Side-chain swaps in a minibinder against a Bacteroidota antitoxin

The target was an antitoxin Xre/MbcA/ParS-like toxin-binding domain-containing protein from Bacteroidota.

Target sequence: MATIKLKNYKQIIDEIPEVNDFTNVYFYVNRYNIDQKYIKYLDDLSGLKDEIISNWLNITTRTYRNYKTKDVSLKDNTKEHIVLLLSLYKHGIEVFETKEEFEKWLTAPNILLDKKAPMDFLDTVSGLKFIDNRLTAMEYGENV

Starting binder sequence: MSPEEEFARVQAEIKAAIAALDDPELRERFGERFRELNRKAARSVYGSEEARNDPAGFLRLLAEAWRVRDRLAQ

Predicted starting complex, target first:
């Protein structure tokens, strides 16, 4: 299948599907060329250390840095996880207005999460969906 | 009743009123308005110290909630 190469970060974020729209996430990952621009955008968007992001992606910090500096092929599960993290950030920024405020919530221990931080769940697809569901719950007036 | 308790009550009323709408376009428009209102409320709970310590801002939010409810009652 021929893939579509988006030109810039605005196009990436405008087209990015919602975390819980699993069908559209699948089609997005297969329709678009998930290349180095996606890694760079995730890196630019996040104010967190490389060690945290690489842990989310289940890769070494060295591999993550290589993805930022070299034109290397990404594994399919890594592509999907990058798309989901970008989607989560889009949603979190919508709720909190800025990445800085979203990251304050993301990194803070939460009593309703057994004193874990929301960031502690982002190394799995199910954990990422769980955290996104909590952002949605806020939008419908539920306590999280 | 505290402003927070009043907000929660009005929030529940808005949610129920939107669910009762027959028109899908109207339901979507008020749904987005409702989500925007709730995002502002979430910032008062989970947001910055300034947002969490702003009782005048919360009263303005409550007034906004009353207006949304009243529009739905029309």
């Amino acid at each position: 299948m021929a893939t579509i190469k988006l030109k810039n970060y605005k196009q990436i974020i405008d087209e990015i599907p919602e975390v819980n729209d699993f069908t559209n996430v699948y089609f997005y990952v297969n329709r678009y060329n998930i290349d180095q621009k996606y890694i760079k955008y995730l890196d630019d968007l996040s104010g967190l250390k490389d060690e945290i992001i690489s842990n989310w992606l289940n890769i070494t910090t060295r591999t993550y840095r290589n993805y930022k500096t070299k034109d290397v092929s990404l594994k399919d599960n890594t592509k999907e996880h990058i798309v989901l993290l970008l989607s989560l950030y889009k949603h979190g920024i919508e709720v909190f207005e800025t990445k800085e405020e979203f990251e304050k919530w993301l990194t803070a221990p939460n009593i309703l999460l057994d004193k874990k931080a929301p960031m502690d769940f982002l190394d799995t697809v199910s954990g990422l969906k769980f955290i996104d569901n909590r952002l949605t719950a806020m939008e419908y007036g539920e306590n999280v | 009743m505290s402003p927070e308790e009043e907000f929660a009550r009005v929030q529940a009323e808005i949610k129920a009123a939107i669910a009762a709408l027959d028109d899908p376009e109207l339901r979507e428009r008020f749904g987005e308005r409702f989500r925007e209102l709730n995002r502002k409320a979430a910032r008062s709970v989970y947001g910055s110290e300034e947002a969490r310590n702003d009782p005048a801002g919360f009263l303005r939010l409550l007034a906004e909630a009353w207006r949304v409810r009243d529009r739905l009652a029309q």

All structures and effects described here were computed with a structural model and remain unverified by measurement.

The first design combined K15W, R35K and Y46K. In the starting binder, Lys15 grazed the target's Tyr140 and Glu142, and Arg35 hydrogen-bonded to Tyr140. The binder's Tyr46 lay against the target's Phe96, Met138 and Val144, bonding to the Val144 backbone. With these swaps introduced, predicted affinity fell. The binder could not be placed reliably, perhaps because lysine covers that nonpolar patch poorly.

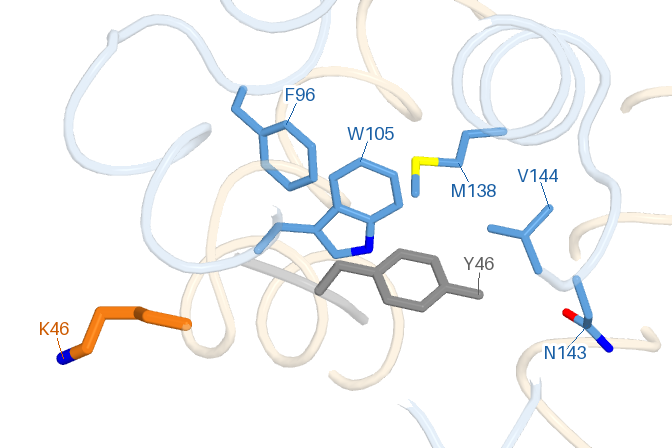
Y46K laid onto the starting pose near target Phe96, Met138 and Val144, with the old side chain gray, the new one orange and target residues blue. These views use one predicted model apiece and draw its polar contacts as dashes; a bond that most other predictions lack is treated as absent in the text.

The starting binder remained the parent, the best design so far, and received N38F, Y46H and S48G. Its Asn38 hydrogen-bonded to the backbone of the target's Glu139, and its Ser48 backbone to the target's Glu101. So edited, the binder was predicted to bind far less strongly. No dependable pose emerged. Phenylalanine cannot replace asparagine's hydrogen bond, though any of the swaps could have contributed.

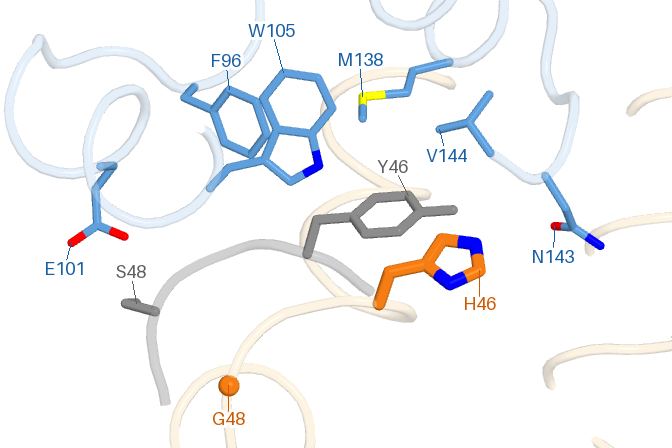
Y46H and S48G laid onto the parent's pose near target Phe96, Glu101 and Val144.

Next came S2D, R33E and G47V. Of these binder residues only Gly47, in a loop, reached the target, brushing Phe96 and Glu101. Incorporating the three reduced predicted affinity. Val47 sat against both target residues, but the binder's Ser48 lost its backbone hydrogen bond. A branched side chain may have strained a loop suited to glycine.

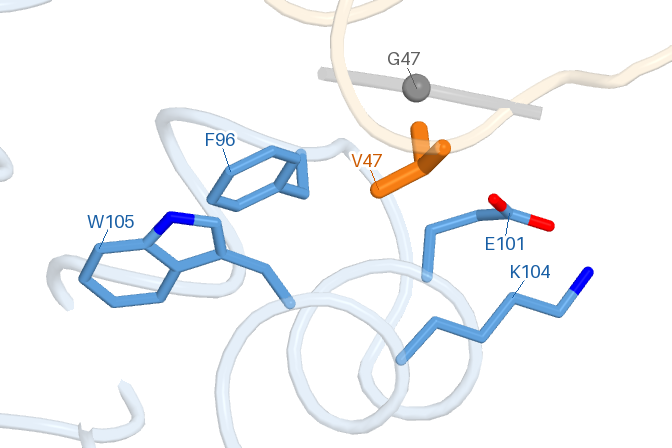
G47V beside target Phe96 and Glu101.

Another design paired K15R, at the lysine skimming the target's Tyr140, with A65L and L72F, away from the interface in the binder's third helix. Adding them was expected to make binding weaker. Arg15 gained hydrogen bonds to the backbone of the target's Tyr140 and Gly141, while the binder's Arg35 lost its bond to Tyr140. The bulkier third-helix residues may have disturbed the fold.

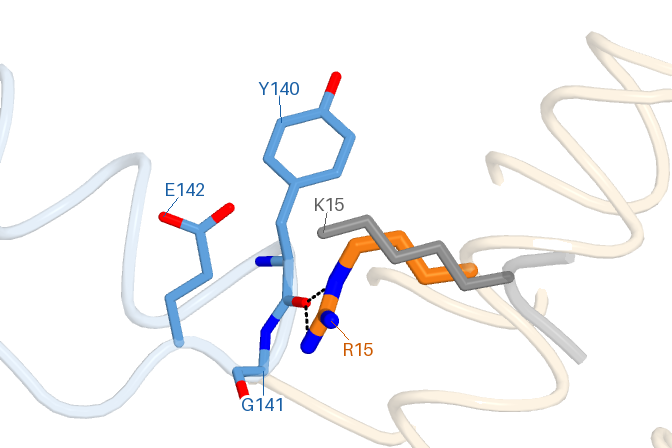
K15R beside target Tyr140, Gly141 and Glu142.

Q11S, N38F and R39N followed. The binder's Gln11 lightly touched the target's Gly141, Asn38 held the Glu139 backbone, and Arg39 formed salt bridges with the target's Glu94 and Glu139. According to the model, the swaps greatly decreased binding. The pose was uncertain, plausibly because both a backbone bond and a charge-matched anchor were gone.

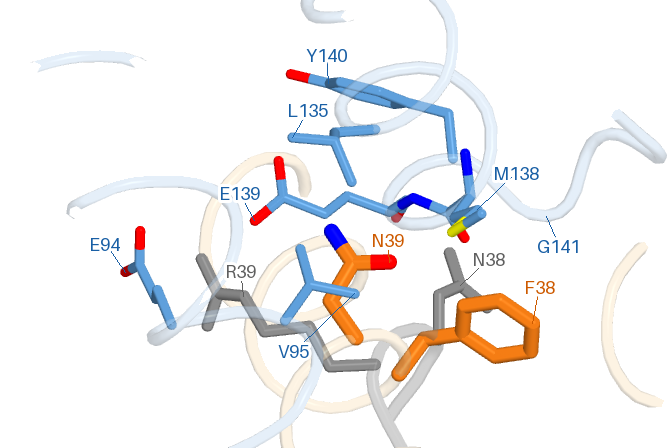
R39N and N38F laid onto the parent's pose near target Glu94, Val95 and Glu139.

Q11I, N38L and A42L placed larger or greasier side chains at the binder's Gln11 and Asn38, and at Ala42, which rested on the target's Met138. The model indicated that they likely diminished binding severely. It found no convincing arrangement. Leucine could not hydrogen-bond at position 38 and may have been too large at 42.

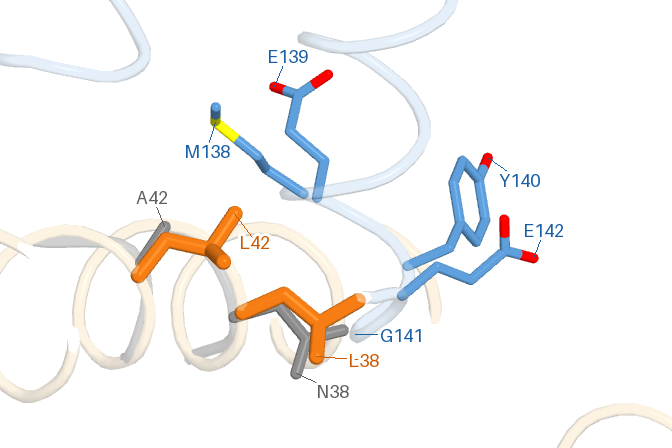
N38L and A42L laid onto the parent's pose near target Met138 and Glu139.

E4R, A41Q and R71E altered three binder residues with no lasting target contact. With them introduced, predicted affinity held about steady, and the parent was retained. Gln41 just reached the target's Gly141, and the binder's Asn38 also settled against it, but these small additions apparently mattered little.

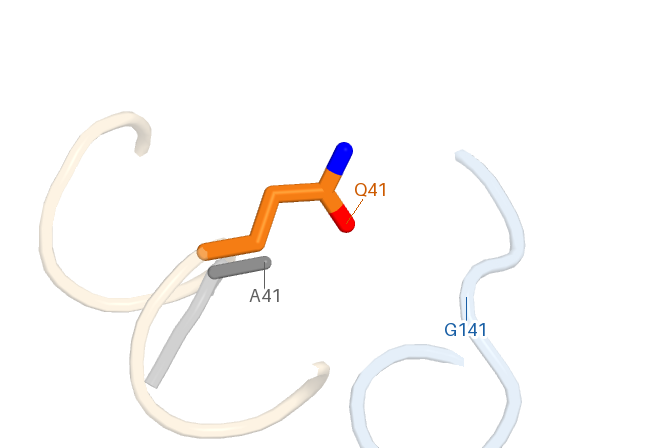
A41Q beside target Gly141.

N38E, Y46H and G47R changed the binder's backbone-bonding asparagine, its tyrosine on the nonpolar patch and the adjoining loop glycine. This binder was predicted to bind much less strongly. Its position was unresolved. Glutamate probably suited the acidic surroundings of the target's Glu139 badly, and histidine offered a smaller, more polar ring than tyrosine.

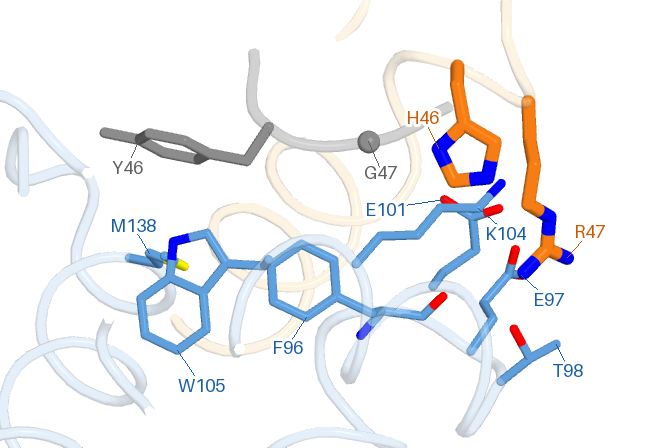
Y46H and G47R laid onto the parent's pose near target Phe96, Glu101 and Met138.

N38L was then combined with R52Q and N53Q, at two binder loop residues that, unlike Asn38, stayed clear of the target. Incorporating them sharply reduced predicted affinity, and no reliable pose remained. As the only swap at the interface, N38L was the likeliest cause: leucine resembles asparagine in size but lacks its hydrogen-bonding amide.

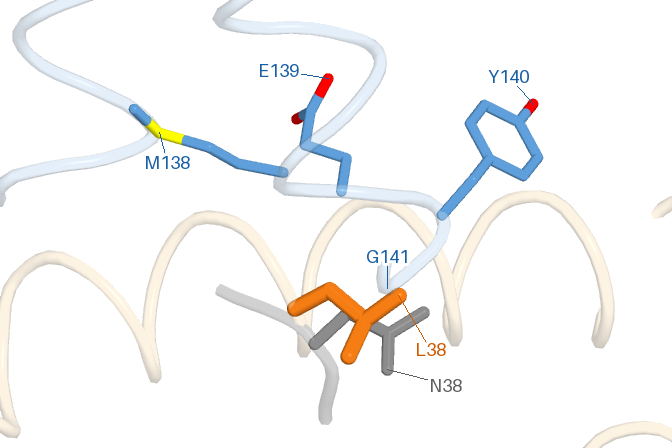
N38L laid onto the parent's pose near target Glu139 and Tyr140.

N38D, R39W and R43K took in the binder's Asn38 and two arginines. Arg39 paired with the target's Glu94 and Glu139, while Arg43 paired with Glu97 and bonded to the backbone of Glu94 and Val95. Adding these swaps was expected to make binding much weaker. The model could not settle on a pose. The binder had become less positive opposite an acidic surface, and lysine offers fewer hydrogen-bond donors than arginine.

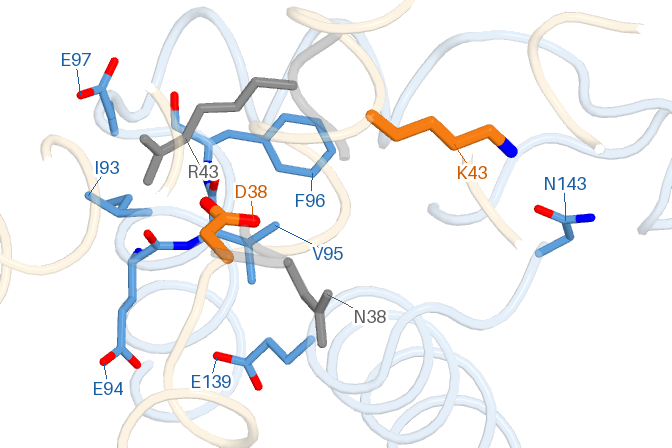
R43K and N38D laid onto the parent's pose near target Glu94, Glu97 and Glu139.

A51L changed a binder loop alanine that made no regular target contact. According to the model, it increased binding, and this design became the parent. Leu51 lay against the target's Glu101, although the binder's Ser48 lost its backbone bond to that residue. The longer side chain presumably covered the glutamate's nonpolar stem, extending the interface.

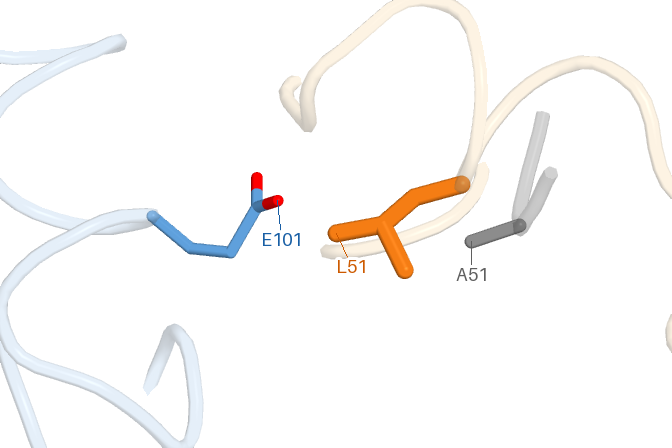
A51L beside target Glu101.

Onto this parent went A41H, S44A and R71E, all at binder positions out of contact with the target. The model suggested that they likely enhanced binding, and all three were carried forward. None touched the target, and the binder's Arg35 lost its hydrogen bond to the target's Tyr140, so the contacts did not explain the gain. Alanine's preference for helices may have helped.

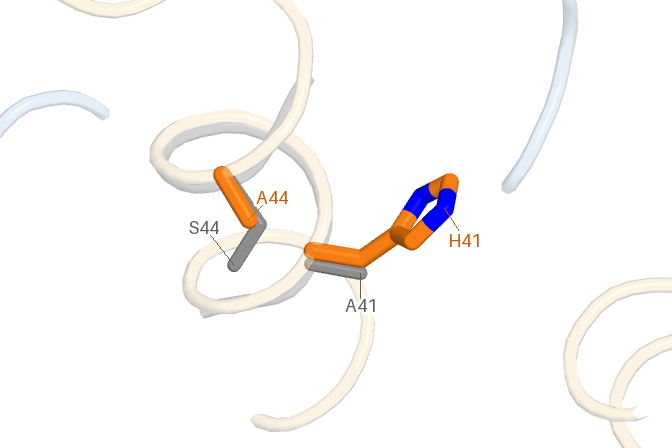
A41H and S44A, with no target residue close enough to be drawn.

R39E, Y46N and G47D came next. The parent's Arg39 paired with the target's Glu139, Tyr46 covered the nonpolar patch, and Gly47 brushed the target's Phe96. With these swaps introduced, predicted affinity fell steeply. No trustworthy pose was found, and two new negative charges facing a glutamate-rich surface were a probable reason.

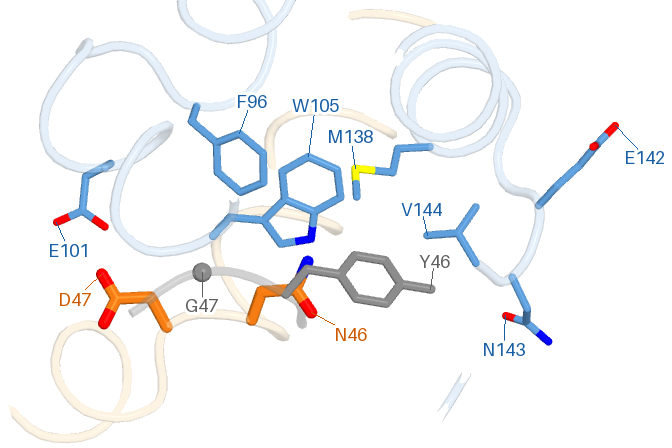
Y46N and G47D laid onto the parent's pose near target Phe96, Glu101 and Met138.

R35I, A42T and R43H ran along the binder's second helix, where Arg35 lay on the target's Glu139 and Tyr140, Ala42 on Met138, and Arg43 on Phe96 and Glu97. The edited binder was predicted to bind far less strongly. Its placement was doubtful. Short, mostly neutral histidine probably could not reproduce Arg43's salt bridge and backbone bonds, and threonine may have crowded the target's Met138.

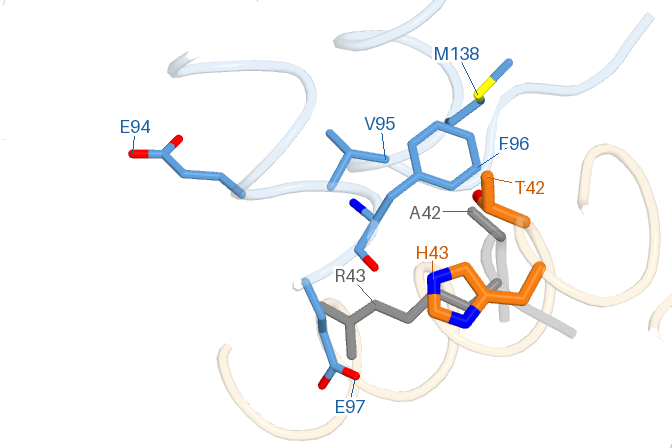
R43H and A42T near target Glu94, Glu97 and Met138.

R35I and Y46N then appeared with F34Y, at a binder phenylalanine that now only skimmed the target's Glu139 and Tyr140. Incorporating them reduced predicted affinity. Ile35 kept the arginine's neighbors, and Tyr34 grazed the target's Tyr140. Asn46 still met the target's Phe96 and Met138 but lost Val144, suggesting that it was too short. The binder's Arg43 also lost its bond to the target's Glu94 backbone.

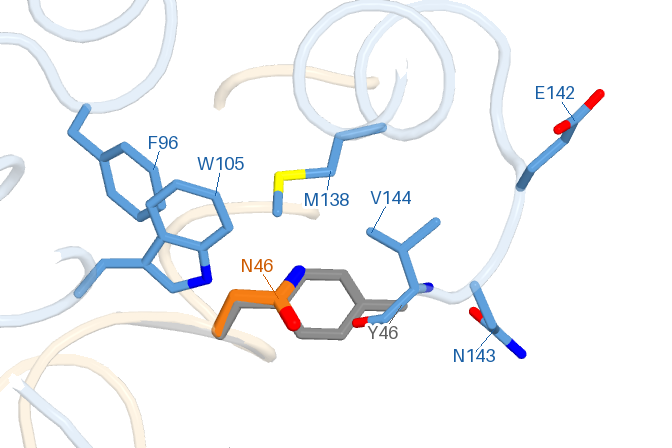
Y46N beside target Phe96, Met138 and Val144.

K15W, N38S and R43G replaced the binder's lysine near the target's Tyr140 and two residues that bonded to the target's backbone. Adding them was expected to make binding far weaker. No credible pose remained. Serine probably lacked asparagine's reach, while glycine removed Arg43's side-chain contacts and may have loosened the helix.

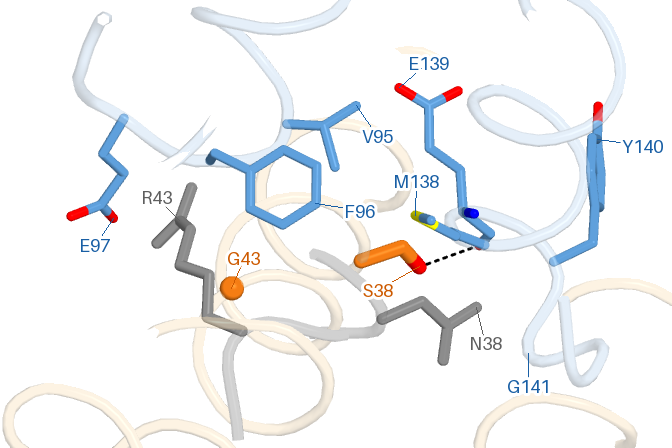
R43G and N38S near target Val95, Glu97 and Glu139.

R39M was tested alone. The parent's Arg39 lay against the target's Glu94, Val95 and Glu139, forming a salt bridge with Glu139. According to the model, the swap decreased binding. Met39 kept all three neighbors without the salt bridge, and the binder's Arg35 left the target's Tyr140 to pair with both glutamates. Packing alone thus seemed insufficient at position 39, even with another arginine compensating.

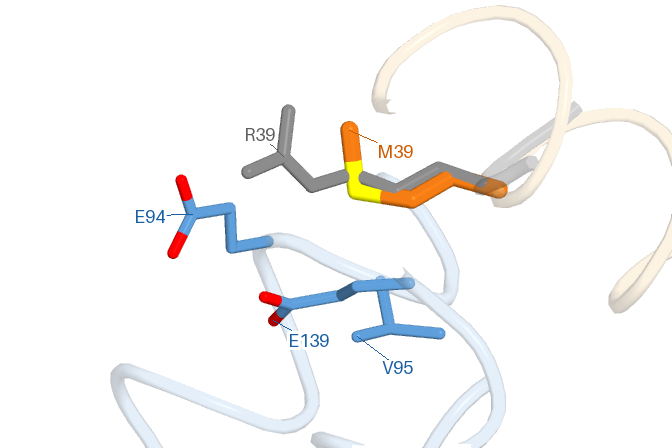
R39M beside target Glu94, Val95 and Glu139.

E4R, K15R and V45T were applied together. The parent's Lys15 barely reached the target's Tyr140, and its Glu4 and Val45 made no sustained contact. The model indicated that the swaps likely enhanced binding, and they were kept. Arg15 hydrogen-bonded to the backbone of the target's Tyr140, a plausible source of the gain. However, K15R had also appeared in a design predicted to bind more weakly, so its own contribution remained uncertain.

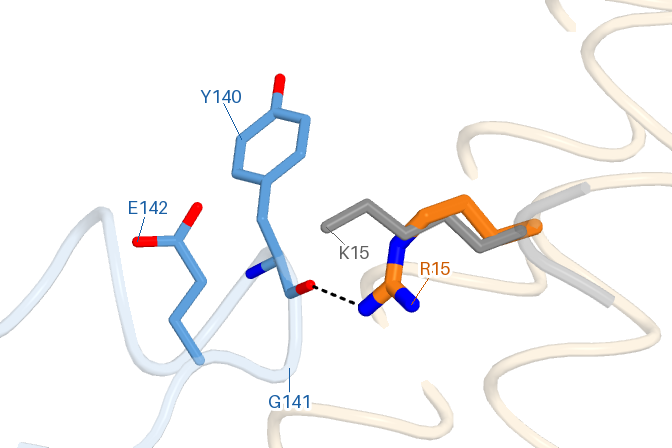
K15R beside target Tyr140, Gly141 and Glu142.

This design was the best overall, carrying E4R, K15R, A41H, S44A, V45T, A51L and R71E. It had a confidently modelled interface and was predicted to bind far better than the starting binder.

Final binder sequence: MSPREEFARVQAEIRAAIAALDDPELRERFGERFRELNRKHARATYGSEELRNDPAGFLRLLAEAWRVRDELAQ

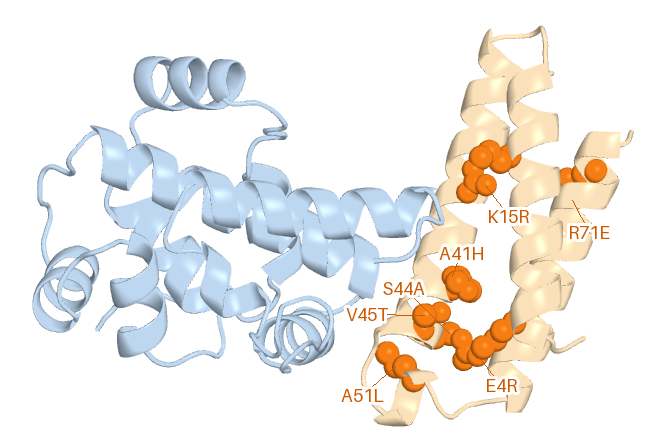
The final complex, with the target pale blue, the binder pale orange and the side chains that differ from the start as orange spheres.

The predictions favored an intact binding face on the binder's second helix. Arginines at binder positions 39 and 43 suited the target's acidic Glu94, Glu97 and Glu139, and Asn38 supplied a hydrogen bond to the Glu139 backbone. A small alanine at binder position 42 fitted against the target's Met138, while the large ring of Tyr46 reached Met138 and Val144 and bonded to the Val144 backbone. Among these five positions, only 39 was tested alone, so the evidence for the others came from combined swaps.

At the edges, the predictions favored leucine at binder position 51 against the target's Glu101 and, less certainly, arginines at 15 and 35 beside the target's Tyr140. They disfavored replacing Asn38 or Tyr46, removing positive charge at 39, adding acidic residues opposite the target's glutamates, and enlarging the binder's Ala42 or Gly47.